Scientist: The target is a MOSC domain-containing protein: MEIEIVHLVVSPRHRYDGRPSDGATATTVDETPASVRVRAGKGLVGDRYFGTRFTYASVTLIAAEKIEQLEAELVGDGLFPAAPRASFDPVLARRNVVTRGLDVDALARHEFTLDAGHGPVRFRSLTPANPCAWMNEVFAPGAHRALRGHGGIRCEPLDDGRLDVGPARVTDVRALDPDELGRRVRSATAGH

The starting minibinder is: SEREARKKEYQAIIKAALKGKQEAEDDGDTDTANIVDELIETYVRWFRKTGYDDIIEEFGLDY

A model of the two together, with the target as the first chain:
Amino acid sequence: MEIEIVHLVVSPRHRYDGRPSDGATATTVDETPASVRVRAGKGLVGDRYFGTRFTYASVTLIAAEKIEQLEAELVGDGLFPAAPRASFDPVLARRNVVTRGLDVDALARHEFTLDAGHGPVRFRSLTPANPCAWMNEVFAPGAHRALRGHGGIRCEPLDDGRLDVGPARVTDVRALDPDELGRRVRSATAGH
Amino acid sequence: SEREARKKEYQAIIKAALKGKQEAEDDGDTDTANIVDELIETYVRWFRKTGYDDIIEEFGLDY
């Protein structure tokens, strides 16, 4: 399956910490690199999730189409524009890998291979990435509810590699059967 | 039985996860709370497929 990575979002710190009414944490770091290294069992080098205890959740993906659908649902064709109108830039969802041409949410509880110009990198997703309350502040009122089931996935890289913005290929998509899913989830919660 | 032992294991995991989620919420750590919530949802999907619906009811899990 031919797809595109349209953005990579890599940040050494959380920007949506605290209450949404307090606003996002400011940063001076460029958070949208053209390329990022992937480490098996760790995540994306330079990202806030890299090497945390939640290794199964270290890399996040979202489809740009879901943010476009969100805008269409909440703002429509502009007959009733929101004021103030926020940008519906998919980078603002703070997922690591923004794609086009991939049904990202369908990859929850699957393994898949992603090749973004530097050879195949295997990923395993145990869970979706559910939207948080910050989505209402970042996009528009109602965004948190509207993104339910459309917020992308969390996954773990199983190979070292590199991802670039640009053309990519997804291959070898395999659903985790219920028994395998149970083993992986129990392993992820055991703590060591 | 093996099924009863597994059920007790799942009950302990869910109880610990709910406690961990609540502690994260109390600390204002919304990322951790969301990560734990997503894992509970994955367990609920597993319970429905494997006949542990009584755990869902016991803990009032609405997923």

All structures here are computed rather than measured, as is every verdict on whether a substitution strengthens, weakens or maintains binding.

What happens with D31A and T42G?

Colleague: Together they are predicted to diminish binding greatly. On the binder's second helix, Asp31 hydrogen-bonds to target His14 and Tyr49, while Thr42 bonds to the backbone of target Leu126 and rests against target Leu181 and Val185. Neither replacement can form those side-chain bonds, and glycine may loosen the helix. The variant has no reliable modelled placement, and the two effects cannot be separated.

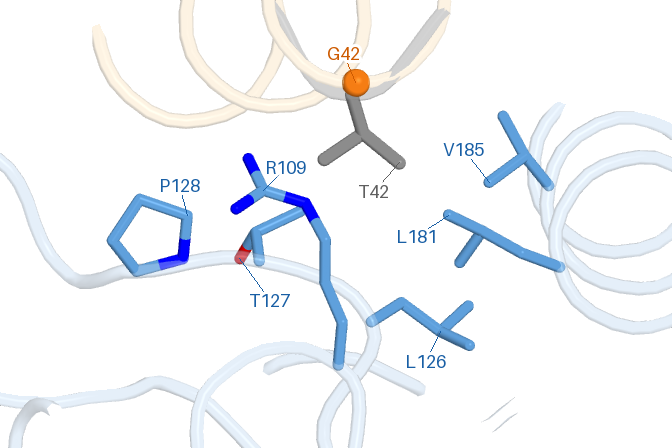
T42G is shown with target Leu126, Leu181 and Val185, with the old side chain gray, the new one orange and target residues blue. Here and below, any dashes link polar atoms that lie close in one sampled model; the discussion ignores those that don't recur across predictions.

Scientist: What about D29Y with R45L?

Colleague: This pair is predicted to boost binding and becomes the running best. Binder position 29, in a loop, makes no lasting contact either way. On the second helix, Leu45 keeps arginine's contact with target Arg109 without its positive charge, plausibly easing repulsion, though that substitution is not isolated. Binder Glu9 also gains a salt bridge to target Arg186.

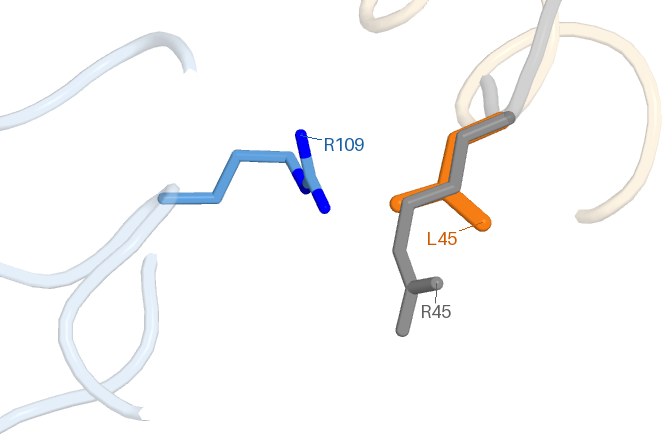
R45L is shown beside target Arg109.

Scientist: How do E9A and E38Y fare on that background?

Colleague: Predicted binding is sharply diminished, so neither stays. Binder Glu9, on the first helix, gives up its salt bridge. Binder Glu38, on the second, had lain along a target loop, bonding to the backbone of target Asn130 and pairing with target Arg154. A bulky tyrosine may not fit there, but the variant's placement is too uncertain to tell.

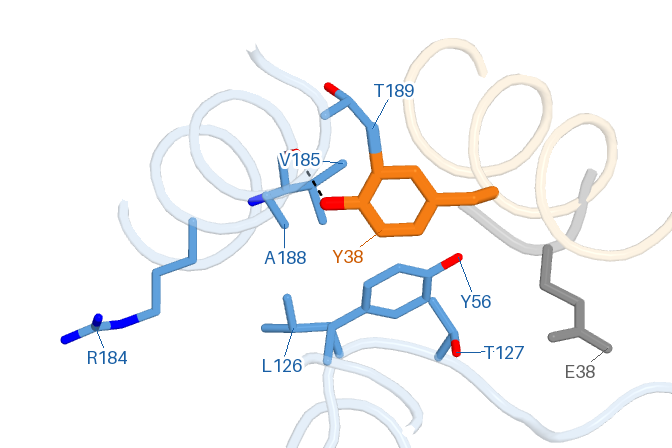
E38Y is shown with target residues including Tyr56, Thr127 and Val185.

Scientist: And E9L with E41H?

Colleague: They are predicted to diminish binding severely and are dropped. Binder Leu9 cannot form the bridge to target Arg186. On the second helix, His41 only grazes target Arg109, whereas Glu41 hydrogen-bonded to target Asn130. Either lost polar contact could contribute.

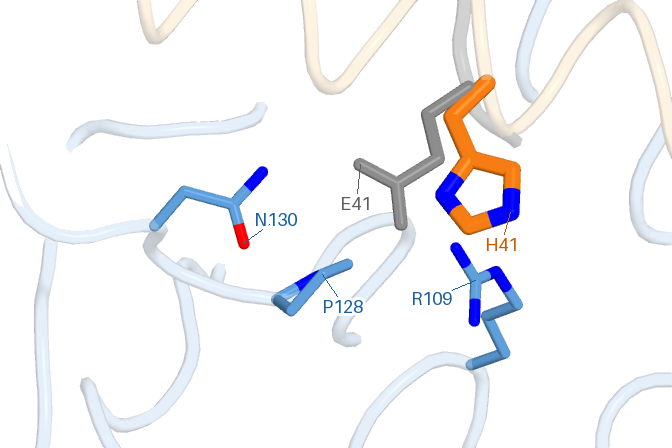
E41H is shown with target Arg109, Pro128 and Asn130.

Scientist: What does L45V do alone?

Colleague: It gives a large predicted boost in binding and joins the running best. Valine sits against target Arg109, as leucine did. Elsewhere, binder Asp37 gains a hydrogen bond to target Asn130 and binder Trp46 reaches target Arg186, while some other packing disappears. The shorter side chain may let the helix settle better, but the contacts do not explain so large a gain.

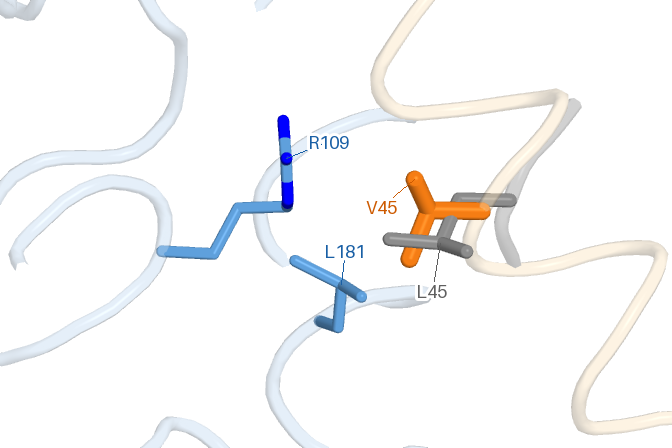
L45V is shown with target Arg109 and Leu181.

Scientist: What comes of Y10A plus E38S?

Colleague: Predicted binding is about unchanged, and the running best stands. Binder Tyr10, on the first helix, only brushed target Arg186, so alanine has little to lose. Binder Ser38 forfeits the salt bridge to target Arg154 but hydrogen-bonds to the backbone of target Pro128 and Asn130. Those bonds, with new contacts elsewhere, may compensate.

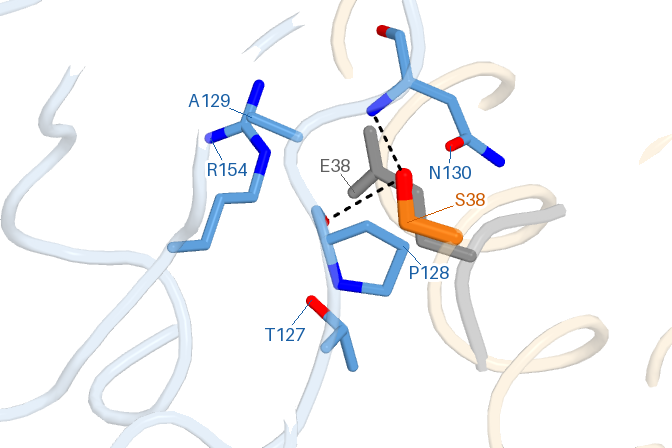
E38S is shown with target Pro128, Asn130 and Arg154.

Scientist: Suppose the substitutions are T30F and L39K.

Colleague: Binding is predicted to diminish steeply, so both are discarded. Early in the second helix, Thr30 touched target Cys132, whereas Phe30 merely skims target Gly18 and Arg19. Binder Lys39 keeps leucine's contact with target Tyr56 and adds target Val185. A charge among those largely nonpolar neighbours is probably costly, although Phe30 may share the blame.

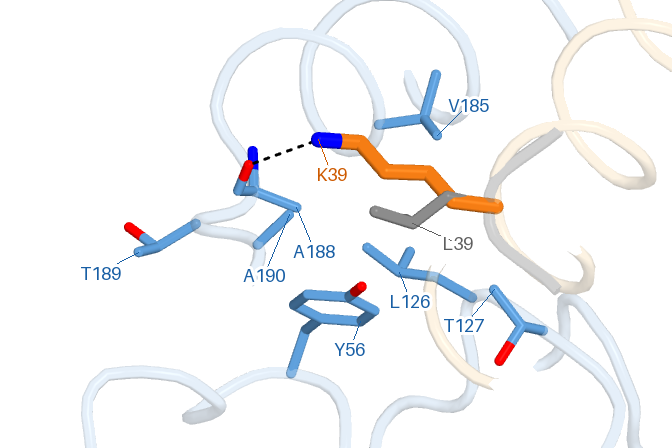
L39K is shown with target residues including Tyr56 and Val185.

Scientist: What about L39F with E41F?

Colleague: These are also predicted to diminish binding greatly, and neither is kept. Binder Leu39 lay against target Tyr56, and binder Glu41 touched target Pro128 and bonded to target Asn130. Phenylalanine might crowd the first site and cannot supply that bond at the second, but no dependable bound arrangement emerges to check this.

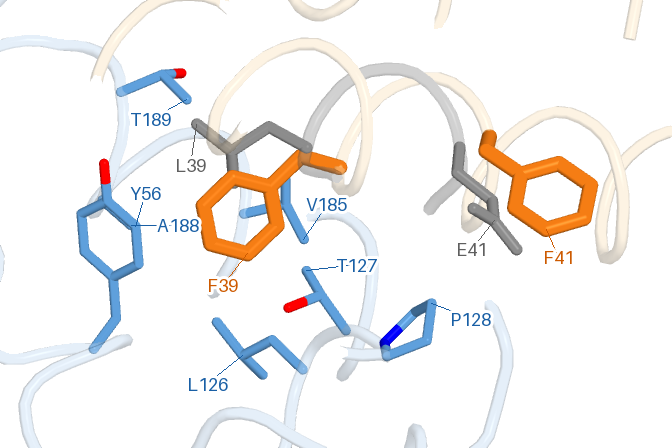
L39F and E41F are shown with target residues including Tyr56, Pro128 and Val185.

Scientist: How does E38D compare?

Colleague: It is predicted to preserve binding, and the running best keeps Glu38. The shorter aspartate covers less of the target loop, yet retains the backbone bond to target Asn130 and the salt bridge to target Arg154. Those polar contacts apparently suffice.

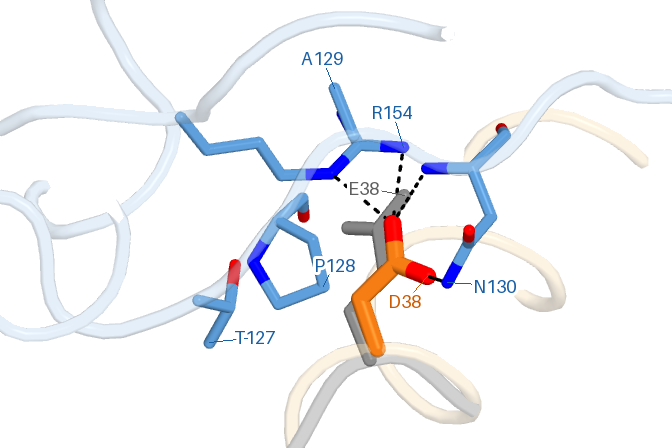
E38D is shown with target Pro128, Asn130 and Arg154.

Scientist: And T42W together with D62Q?

Colleague: Greatly diminished binding is predicted, so the variant is set aside. Binder Trp42 still meets target Leu181 and Val185, but loses threonine's hydrogen bonds to target Arg109 and the target Leu126 backbone. The binder also shifts, perhaps to accommodate the large ring. In a binder loop, position 62 loses a backbone hydrogen bond to target Arg148, so tryptophan may not be solely responsible.

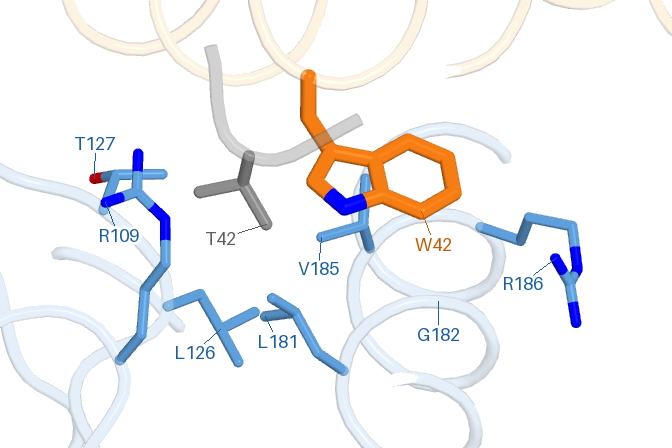
T42W is shown with target residues including Arg109, Leu126, Leu181 and Val185.

Scientist: What if two acids become amides, with D31N and E38Q?

Colleague: That is predicted to diminish binding, so the acids stay. Binder Asn31 still bonds to target Tyr49. Binder Gln38 trades the salt bridge with target Arg154 for a hydrogen bond and loses the backbone bond to target Asn130. Serine and aspartate both kept that backbone bond, suggesting it matters more than charge, though D31N could also contribute.

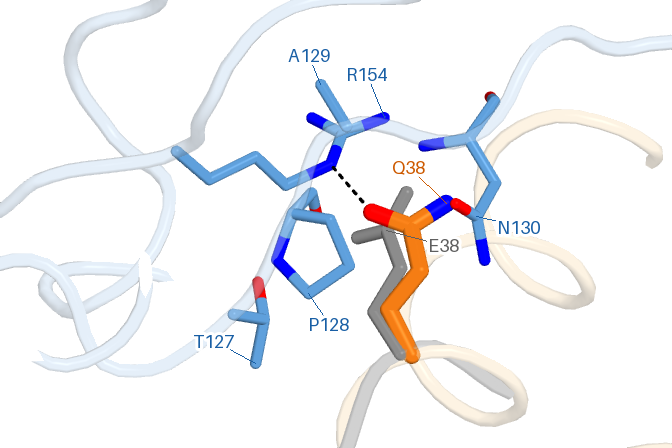
E38Q is shown with target Thr127 through Asn130 and Arg154.

Scientist: Where do E9D and W46H lead?

Colleague: Modelled binding holds roughly steady, and neither is adopted. Binder Asp9 loses the bridge to target Arg186, while binder Tyr10 gains a hydrogen bond to that arginine. Late in the second helix, His46 packs less widely than tryptophan but keeps its bond to the backbone of target Pro178. The Glu9 bridge thus seems dispensable here, which casts suspicion on E38Y and E41H in the earlier pairs.

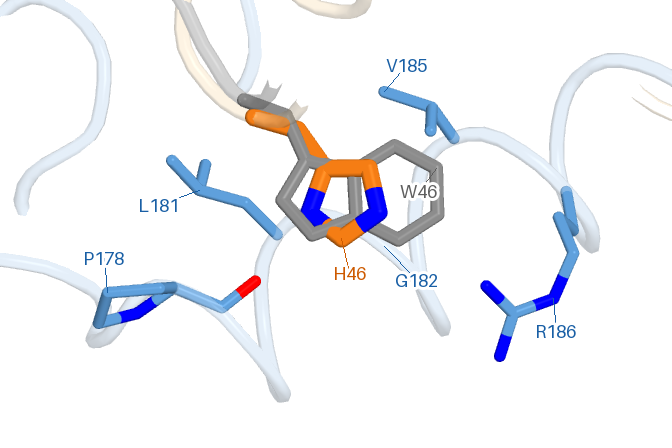
W46H is shown with target residues including Pro178, Gly182 and Arg186.

Scientist: What is the effect of G20E?

Colleague: It is predicted to boost binding and is carried forward. Gly20, on the binder's first helix, had no stable contact. Glutamate forms a salt bridge with target Arg53 and both touches and hydrogen-bonds to target His192. This added foothold likely explains the gain, and replacing glycine may also steady the helix.

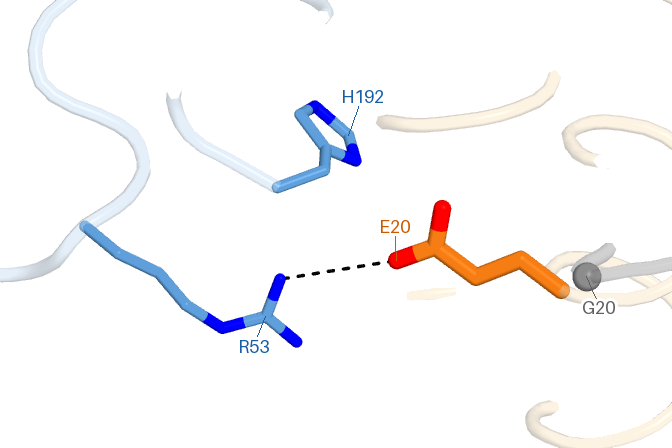
G20E is shown with target Arg53 and His192.

Scientist: With binder Glu20 in place, what does E38D do?

Colleague: Again predicted binding stays about level, and binder Glu38 remains. Aspartate gives up some loop packing but holds on to target Asn130 and Arg154, so either acid appears to suit this site.

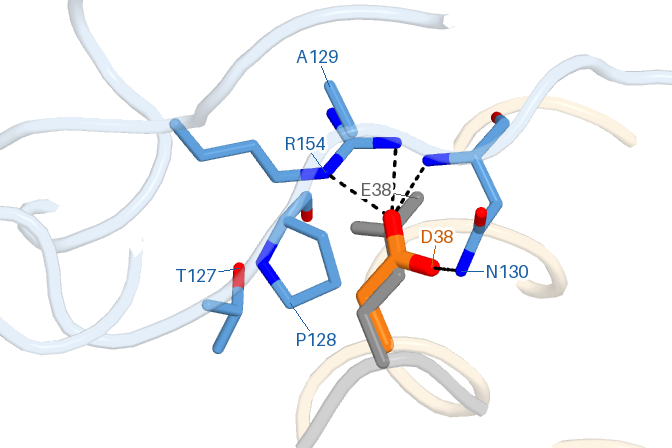
E38D is shown beside target Thr127 through Asn130 and Arg154.

Scientist: How about A17L and W46L?

Colleague: The pair is predicted to boost binding, making it the running best. On the first helix, Leu17 reaches target His192, which alanine did not. Binder Leu46 loses tryptophan's hydrogen bond and some contacts but still nestles against target Pro178, Leu181 and Gly182. Added packing or an easier fit could be responsible, and neither substitution is tested alone.

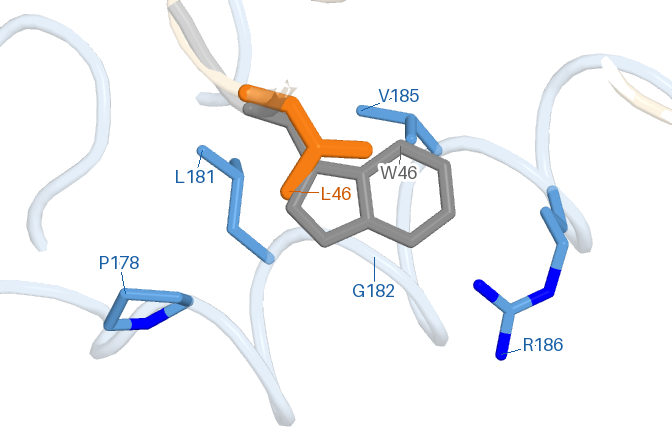
W46L is shown with target residues including Pro178, Leu181 and Gly182.

Scientist: Which variant is best overall?

Colleague: The one carrying A17L, G20E, D29Y, R45V and W46L, which is predicted to bind far better than the start: SEREARKKEYQAIIKALLKEKQEAEDDGYTDTANIVDELIETYVVLFRKTGYDDIIEEFGLDY

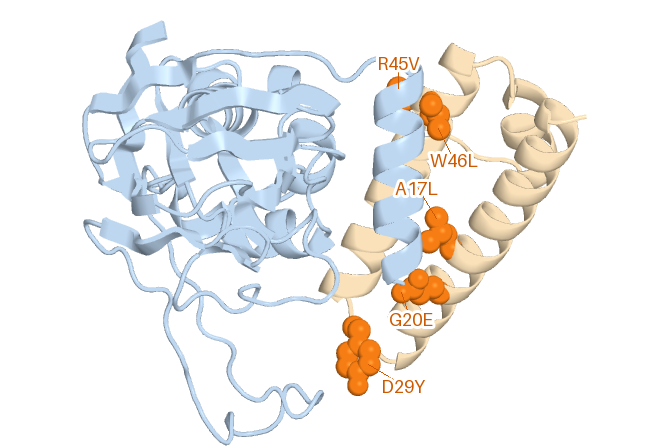
The final complex is shown with the target pale blue, the binder pale orange and side chains that differ from the start as orange spheres.

Scientist: So what does this target want from a binder?

Colleague: The predictions favor a second helix that combines nonpolar packing with well-placed polar groups. Binder Ile35 and Leu39 cover the patch around target Phe54 and Tyr56, binder Tyr43 meets target Val185, and leucine suits position 46. Beside target Arg109, position 45 does best with compact, uncharged valine.

For polar contacts, they favor a residue at binder position 38 that bonds to the target Asn130 backbone, with either acid also pairing with target Arg154. Binder Asp31, Glu41 and Thr42 seem worth keeping for their hydrogen bonds, though that evidence comes from paired substitutions. On the first helix, Glu20 and possibly Leu17 help by extending the interface toward target Arg53 and His192.

With the same caution about pairs, the predictions argue against positive charge at binder positions 39 and 45, aromatic rings at 38, 39, 41 and 42, and glycine at 42.